The starting design is a helical minibinder of 68 residues, set against a DUF2634 domain-containing protein from Borrelia. All structures and effects on binding described here come from computation and have not been tested by experiment.

Target sequence: MDIKVNDNFDCILNGGLKLIDAIEEQKQTLFLYLKLPKGSLSWDKAYGVDYDTLLKILKLRDKPRLEFFFTTIATELQLNLSNIETTYLKGRVGVSLYFTQGDFLEMEFSI

Starting design: SEVEKQFEELLESIKKTLKEAKKNGSSPKELRKLIPEQMPQVIRFFRKNNVKLTEEYADKVIKALQSV

The binder's second and third helices make most of the contacts. They cover a helical stretch of the target that runs from acidic Asp21, Glu24 and Glu25 to Phe31, Leu32 and Lys35, and the following loop, which carries Ser40, Trp43, Asp44 and Tyr47. Each variant is made from the baseline, the best design so far, and compared with it.

## Variant 1

Met39 to Leu is paired with Gln66 to Glu. Met39, in helix 2, packs on target Glu25, Gln28 and Leu32, while Gln66, in helix 3, hydrogen-bonds to target Ser40 and rests on Leu41. The variant is predicted to be a far worse binder than the baseline. It cannot be placed reliably on the target, so neither mutation can be singled out.

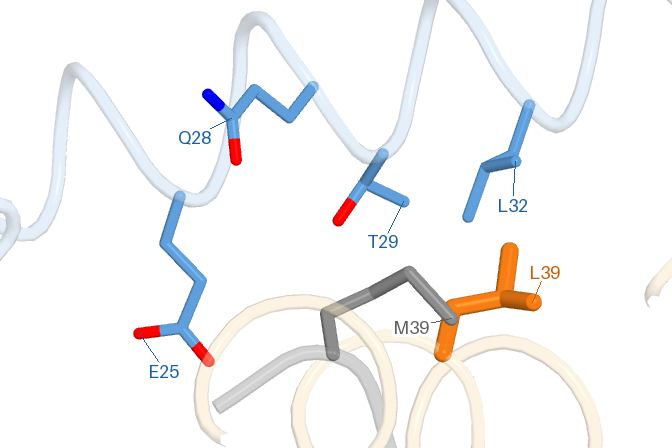
Met39 to Leu near target Glu25, Gln28 and Leu32, with the old side chain gray, the new one orange and target residues blue. Each close-up shows one of several predicted models, with close polar atoms joined by dashes; the description keeps to bonds found in a majority of the models.

## Variant 2

Gln66 to Val alone replaces the hydrogen-bonding partner of target Ser40. Its predicted binding is judged far worse. Valine only grazes target Ser40 and Leu41. The position probably needs glutamine's reach and polar amide, both of which valine lacks.

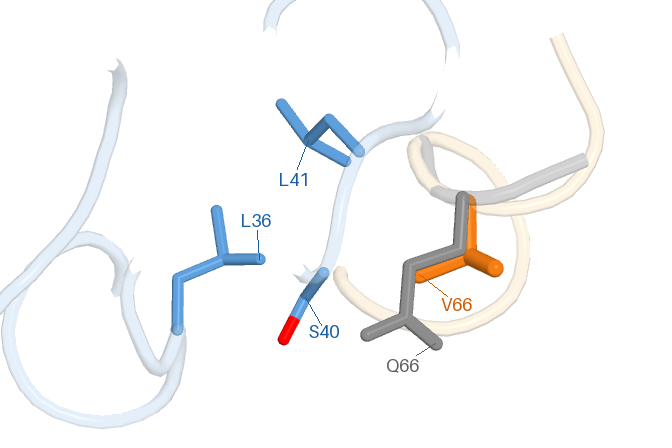
Gln66 to Val beside target Leu36, Ser40 and Leu41.

## Variant 3

Ile43 to Gly removes a helix 2 side chain lying on target Glu24 and Glu25, and Leu53 to Met alters a loop residue on target Gln28 and Phe31. Against the baseline, the pair likely ties on predicted binding. Gly43 has almost no contact, Met53 keeps leucine's partners and adds target Leu32, and binder Lys52 loses its salt bridge to target Asp10. Gains and losses may cancel, or each may be minor.

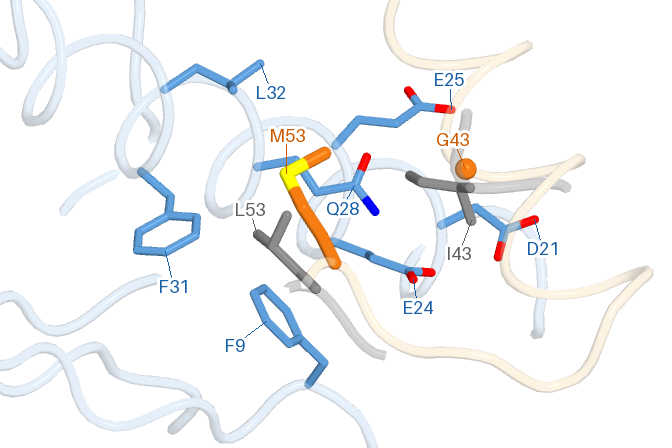
Leu53 to Met and Ile43 to Gly, with target Glu24, Glu25, Gln28, Phe31 and Leu32.

## Variant 4

Pro40 to Arg comes with Ile62 to Glu. Pro40 sits against target Glu25, and Ile62, in helix 3, against target Leu32, Lys35 and Leu36. The variant is expected to bind worse than the baseline. The binder shifts on the target, Arg40 finds no stable partner, and Glu62 retains only target Leu36. A carboxylate among leucines is a plausible cause, though the two mutations are not separated.

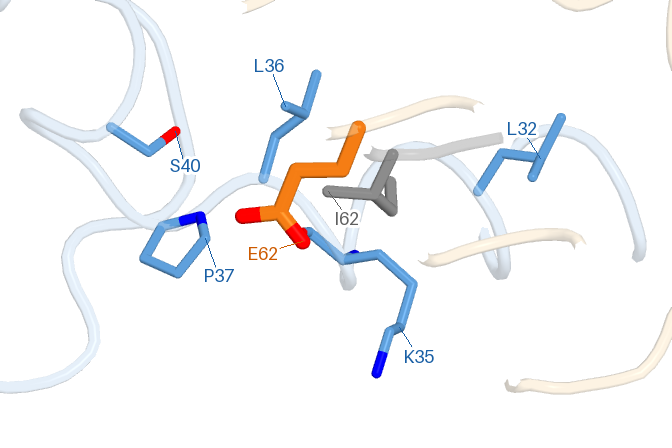
Ile62 to Glu near target Leu32, Lys35 and Leu36.

## Variant 5

Met39 to Glu puts an acid where methionine spans target Glu25, Gln28 and Leu32. Its modeled binding is judged worse. Glu39 hydrogen-bonds to target Thr29 but lies close to the negative charge of Glu25, and binder Gln66 loses its bond to target Ser40. Repulsion and the lost nonpolar contact with target Leu32 probably outweigh the new bond.

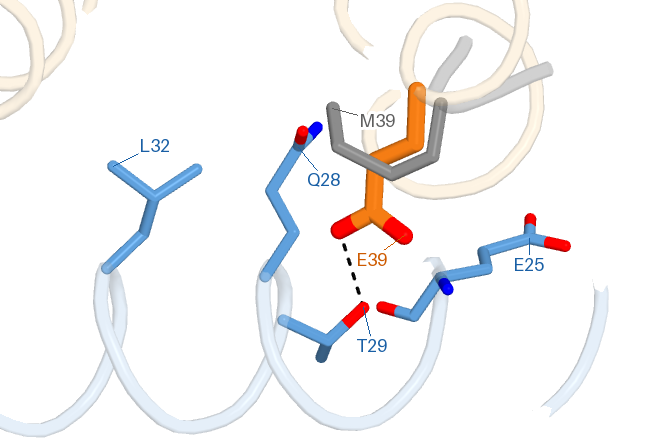
Met39 to Glu among target Glu25, Gln28, Thr29 and Leu32.

## Variant 6

Lys22 to Arg changes a helix 1 residue on target Trp43, and Val61 to Glu changes a helix 3 residue on target Leu32. The pair is predicted to lose to the baseline on binding by a wide margin. No dependable binding arrangement emerges. Burying a charge against target Leu32 would be costly, but the arginine may also contribute.

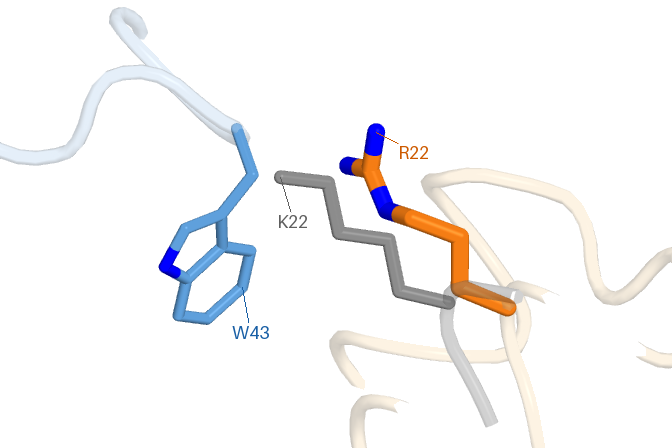
Lys22 to Arg beside target Trp43, with the variant laid onto the baseline's pose.

## Variant 7

Arg32 to Trp and Arg47 to Thr both replace helix 2 arginines. Arg32 forms salt bridges with target Asp44 and Glu76 and packs on Tyr47, while Arg47 pairs with target Asp21 and Glu24. The prediction is a worse binder than the baseline. Trp32 lies against target Leu41, Trp43 and Tyr47 and hydrogen-bonds to Asp44, but Thr47 holds no lasting contact. The added aromatic surface apparently fails to repay the lost charge pairs.

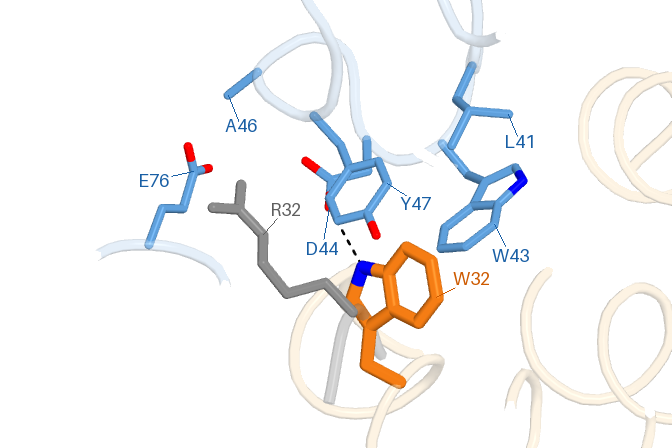
Arg32 to Trp with target Leu41, Trp43, Asp44, Tyr47 and Glu76.

## Variant 8

Pro36 to Gln is combined with Val42 to Ser, both in helix 2. Pro36 hardly reaches target Thr29, and Val42 packs on target Gln28. Computed binding comes out worse. Gln36 hydrogen-bonds to the backbone of target Glu76, and binder Arg44 pairs with target Glu25. However, Ser42 makes no consistent contact, and binder Met39 and Ile43 lose packing on target Glu25 and Glu24, respectively. The new polar bonds seem not to offset the looser fit.

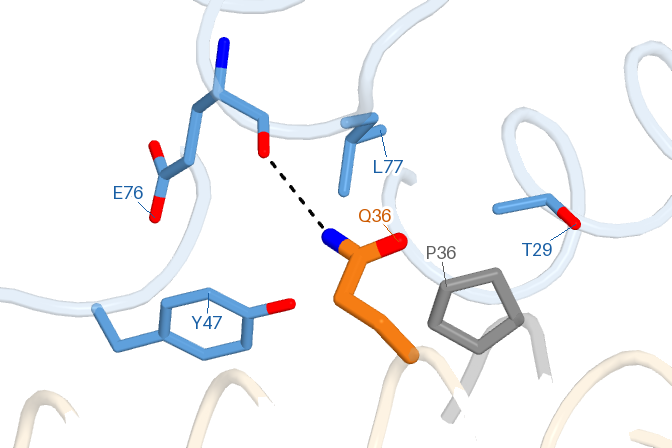
Pro36 to Gln near target Thr29, Glu76 and Leu77.

## Variant 9

Ala58 to Gly removes a helix 3 methyl group lying on target Phe31 and Lys35, and Val68 to Thr alters the terminal residue on target Trp43. Against the baseline, the pair is expected to lose on binding. Both new residues merely brush their former partners. Each gives up nonpolar contact, and glycine may also loosen the helix.

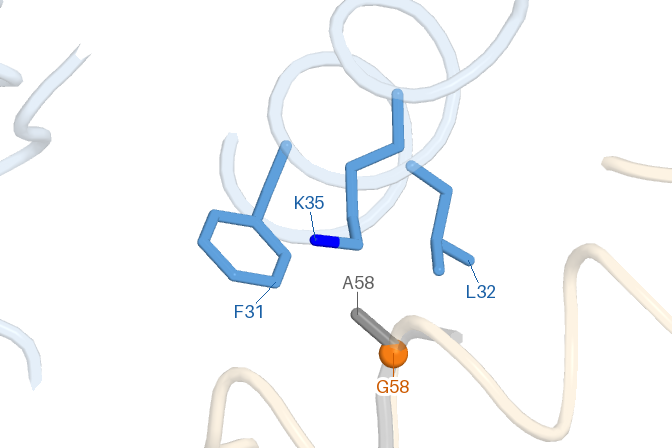
Ala58 to Gly facing target Phe31, Leu32 and Lys35.

## Variant 10

Arg32 to Leu replaces the partner of target Asp44, Glu76 and Tyr47, while Glu55 to Asp shortens a helix 3 acid paired with target Lys35. The variant is modeled as a far worse binder than the baseline. Asp55 keeps its salt bridge, whereas Leu32 packs on target Asp44 and Tyr47 with no charge to offer. As in variant 7, the missing arginine is a likely cause, though it is never changed alone.

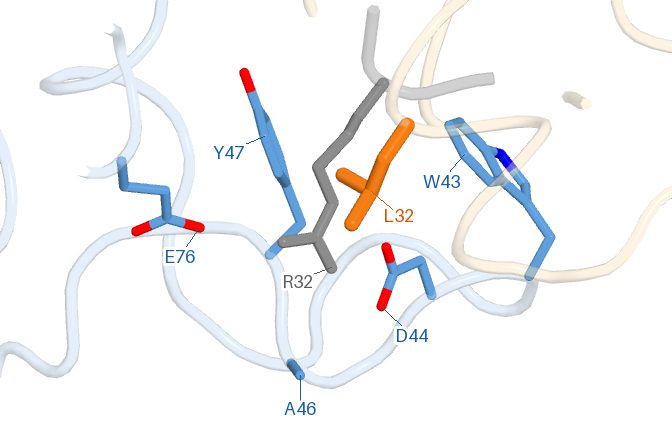
Arg32 to Leu near target Asp44, Tyr47 and Glu76.

## Variant 11

Val61 to Ala trims the side chain on target Leu32, and Gln66 to Thr shortens the one bonded to target Ser40. Predicted binding is judged far worse. The modeling finds no convincing placement for the binder. Threonine is shaped like the valine of variant 2, so position 66 could account for this, leaving the effect of Ala61 unknown.

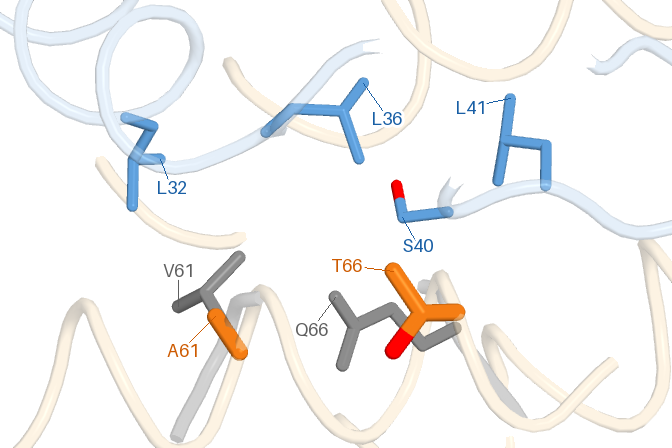
Gln66 to Thr and Val61 to Ala, with target Leu32, Leu36, Ser40 and Leu41.

## Variant 12

Lys22 to Phe changes a contact with target Trp43, and Leu53 to Ile reshapes the residue on target Gln28 and Phe31. The pair is predicted to lose to the baseline on binding. Phe22 still meets the tryptophan, but Ile53 keeps only target Gln28. Leucine and methionine both reach target Phe31, so isoleucine's branch near the backbone may suit this spot poorly.

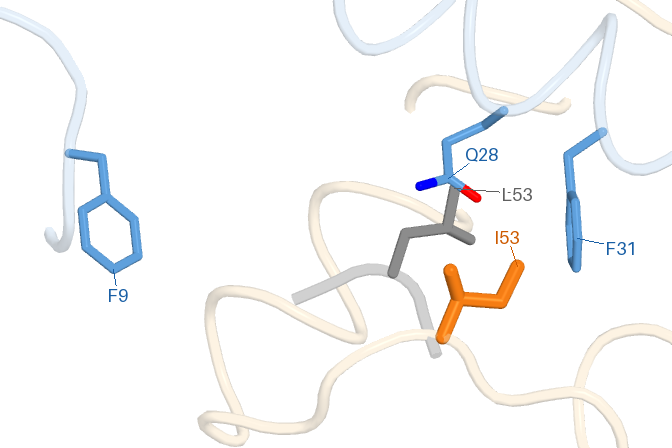
Leu53 to Ile near target Phe9, Gln28 and Phe31.

## Variant 13

Pro28 to Ile, at a helix 2 contact with target Asp44, accompanies Gln66 to Met, at the contact with target Ser40 and Leu41. The variant is expected to be a far worse binder than the baseline. Ile28 stays on target Asp44, while Met66 only skims the loop. Methionine has roughly glutamine's length without its amide, which suggests that reach alone is insufficient.

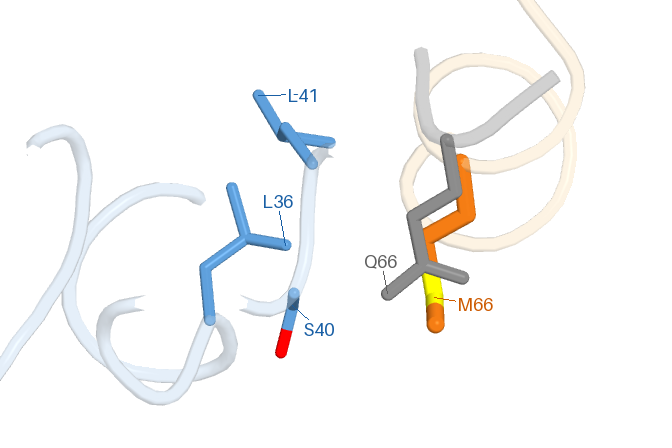
Gln66 to Met beside target Leu36, Ser40 and Leu41.

## Variant 14

Met39 to Phe and Ile43 to Tyr place aromatic rings a turn apart in helix 2. Met39 touches target Glu25, Gln28 and Leu32, and Ile43 touches target Glu24 and Glu25. Computed binding is judged better, and both mutations enter the baseline.

Phe39 packs on target Thr29 and Leu32. Tyr43 spreads across target Asp21, Glu24, Glu25 and Gln28 and hydrogen-bonds to Asp21. Binder Leu53 gains contact with target Leu32 as Ile62 loses it, and Arg32 no longer pairs with target Glu76. The rings probably cover the target helix more fully, with the hydroxyl suiting its acidic end, but their separate contributions are unknown.

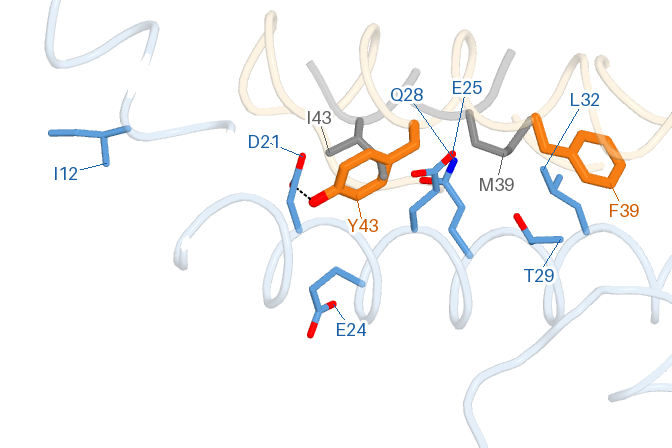
Ile43 to Tyr and Met39 to Phe along target Asp21, Glu24, Glu25, Gln28, Thr29 and Leu32.

## Variant 15

Leu31 to Ile changes a helix 2 residue on target Trp43, and Val42 to Arg changes one that now only grazes target Gln28 and Leu32. Against the new baseline, the pair loses heavily on modeled binding. Ile31 keeps the tryptophan contact, and Arg42 scarcely meets the target. Binder Tyr43 loses packing on target Glu25, and Leu53 on target Leu32, but these changes do not readily explain so large a drop.

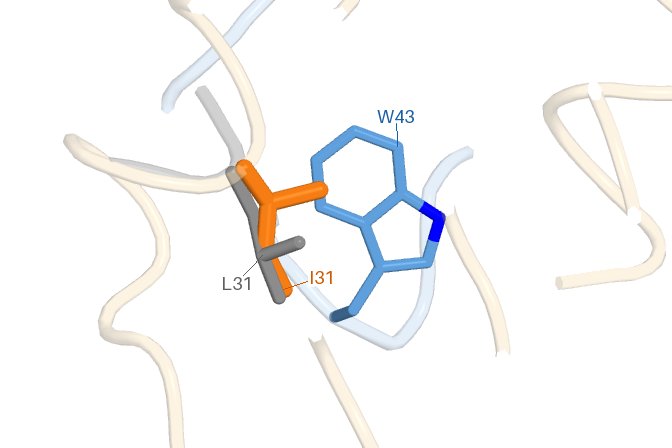
Leu31 to Ile beside target Trp43.

## Variant 16

Lys22 to Ile is paired with Pro36 to Leu. In this baseline, Lys22 has only marginal contact with target Trp43, as does Pro36 with target Tyr47. The variant is predicted to be a better binder, and both mutations are carried forward. Ile22 packs on target Trp43, joined by binder Leu18, while the new leucine reaches target Leu77. Added nonpolar contact is the likely benefit, and replacing proline may also steady helix 2.

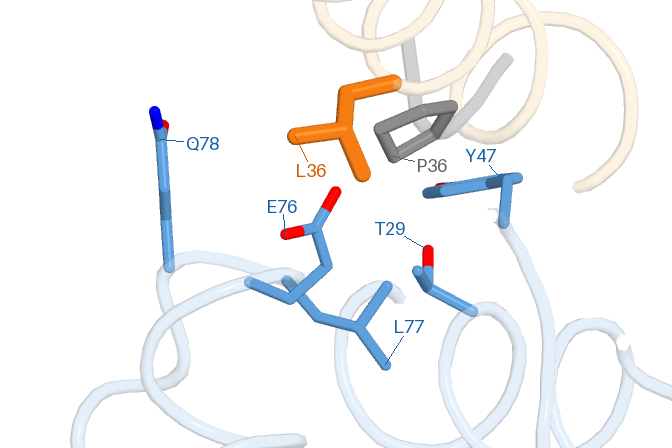
Pro36 to Leu near target Tyr47, Glu76 and Leu77.

## Variant 17

Pro40 to Lys alone replaces a residue resting on target Glu25. Its modeled binding is judged better, and the mutation is kept. Lys40 packs on the same glutamate without forming a salt bridge, so the contacts do not explain the gain. A more regular helix or general attraction to the acidic patch may help. Arginine could offer both too, but in variant 4 it came with Ile62 to Glu and a shifted pose.

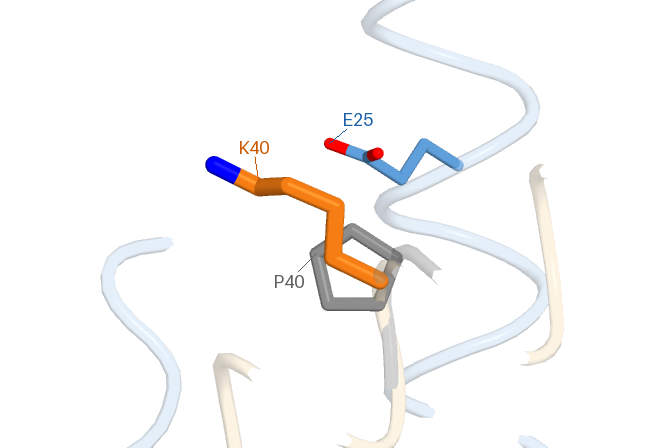
Pro40 to Lys beside target Glu25.

## Final design

The best design is variant 17, which carries Lys22 to Ile, Pro36 to Leu, Met39 to Phe, Pro40 to Lys and Ile43 to Tyr. It is predicted to bind far better than the starting design, with a confidently modeled interface.

Final sequence: SEVEKQFEELLESIKKTLKEAIKNGSSPKELRKLILEQFKQVYRFFRKNNVKLTEEYADKVIKALQSV

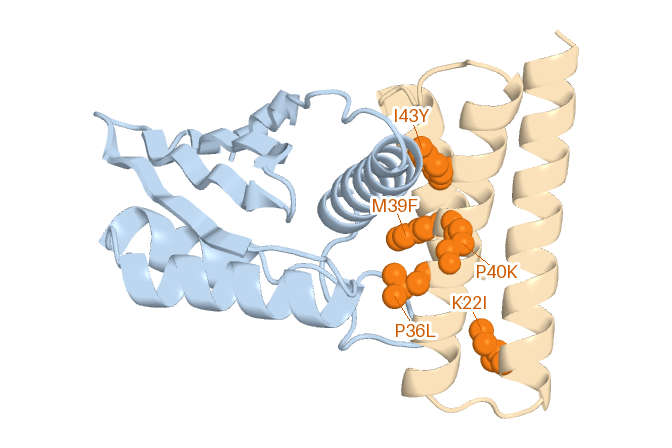
The final complex, with the target pale blue, the binder pale orange and side chains that differ from the start as orange spheres.

## What the predictions favor

The predictions favor retaining the binder's polar anchors. The clearest is Gln66 at target Ser40, since every variant replacing it is predicted to fare far worse. Arg32 at target Asp44 also appears important, while Arg47 at target Asp21 and the binder's Glu55 and Asp59 at target Lys35 complete the charge pairing.

Along the target helix, the favored combination is Phe39 on target Thr29 and Leu32, Tyr43 bonded to target Asp21, and Lys40 beside target Glu25. Binder positions 53, 58, 61 and 62 stay nonpolar over target Phe31, Leu32 and Leu36. Aliphatic side chains at binder positions 18, 22, 31, 35 and 68 surround target Trp43, and leucine at 36 extends the interface to target Leu77.

The changes to avoid are an acid at binder position 39 and loss of the amide at 66. On the weaker evidence of paired mutations, the predictions also disfavor acids at 61 or 62, an uncharged residue at 32, serine or arginine at 42, and thinning the nonpolar contacts at 53, 58 and 68.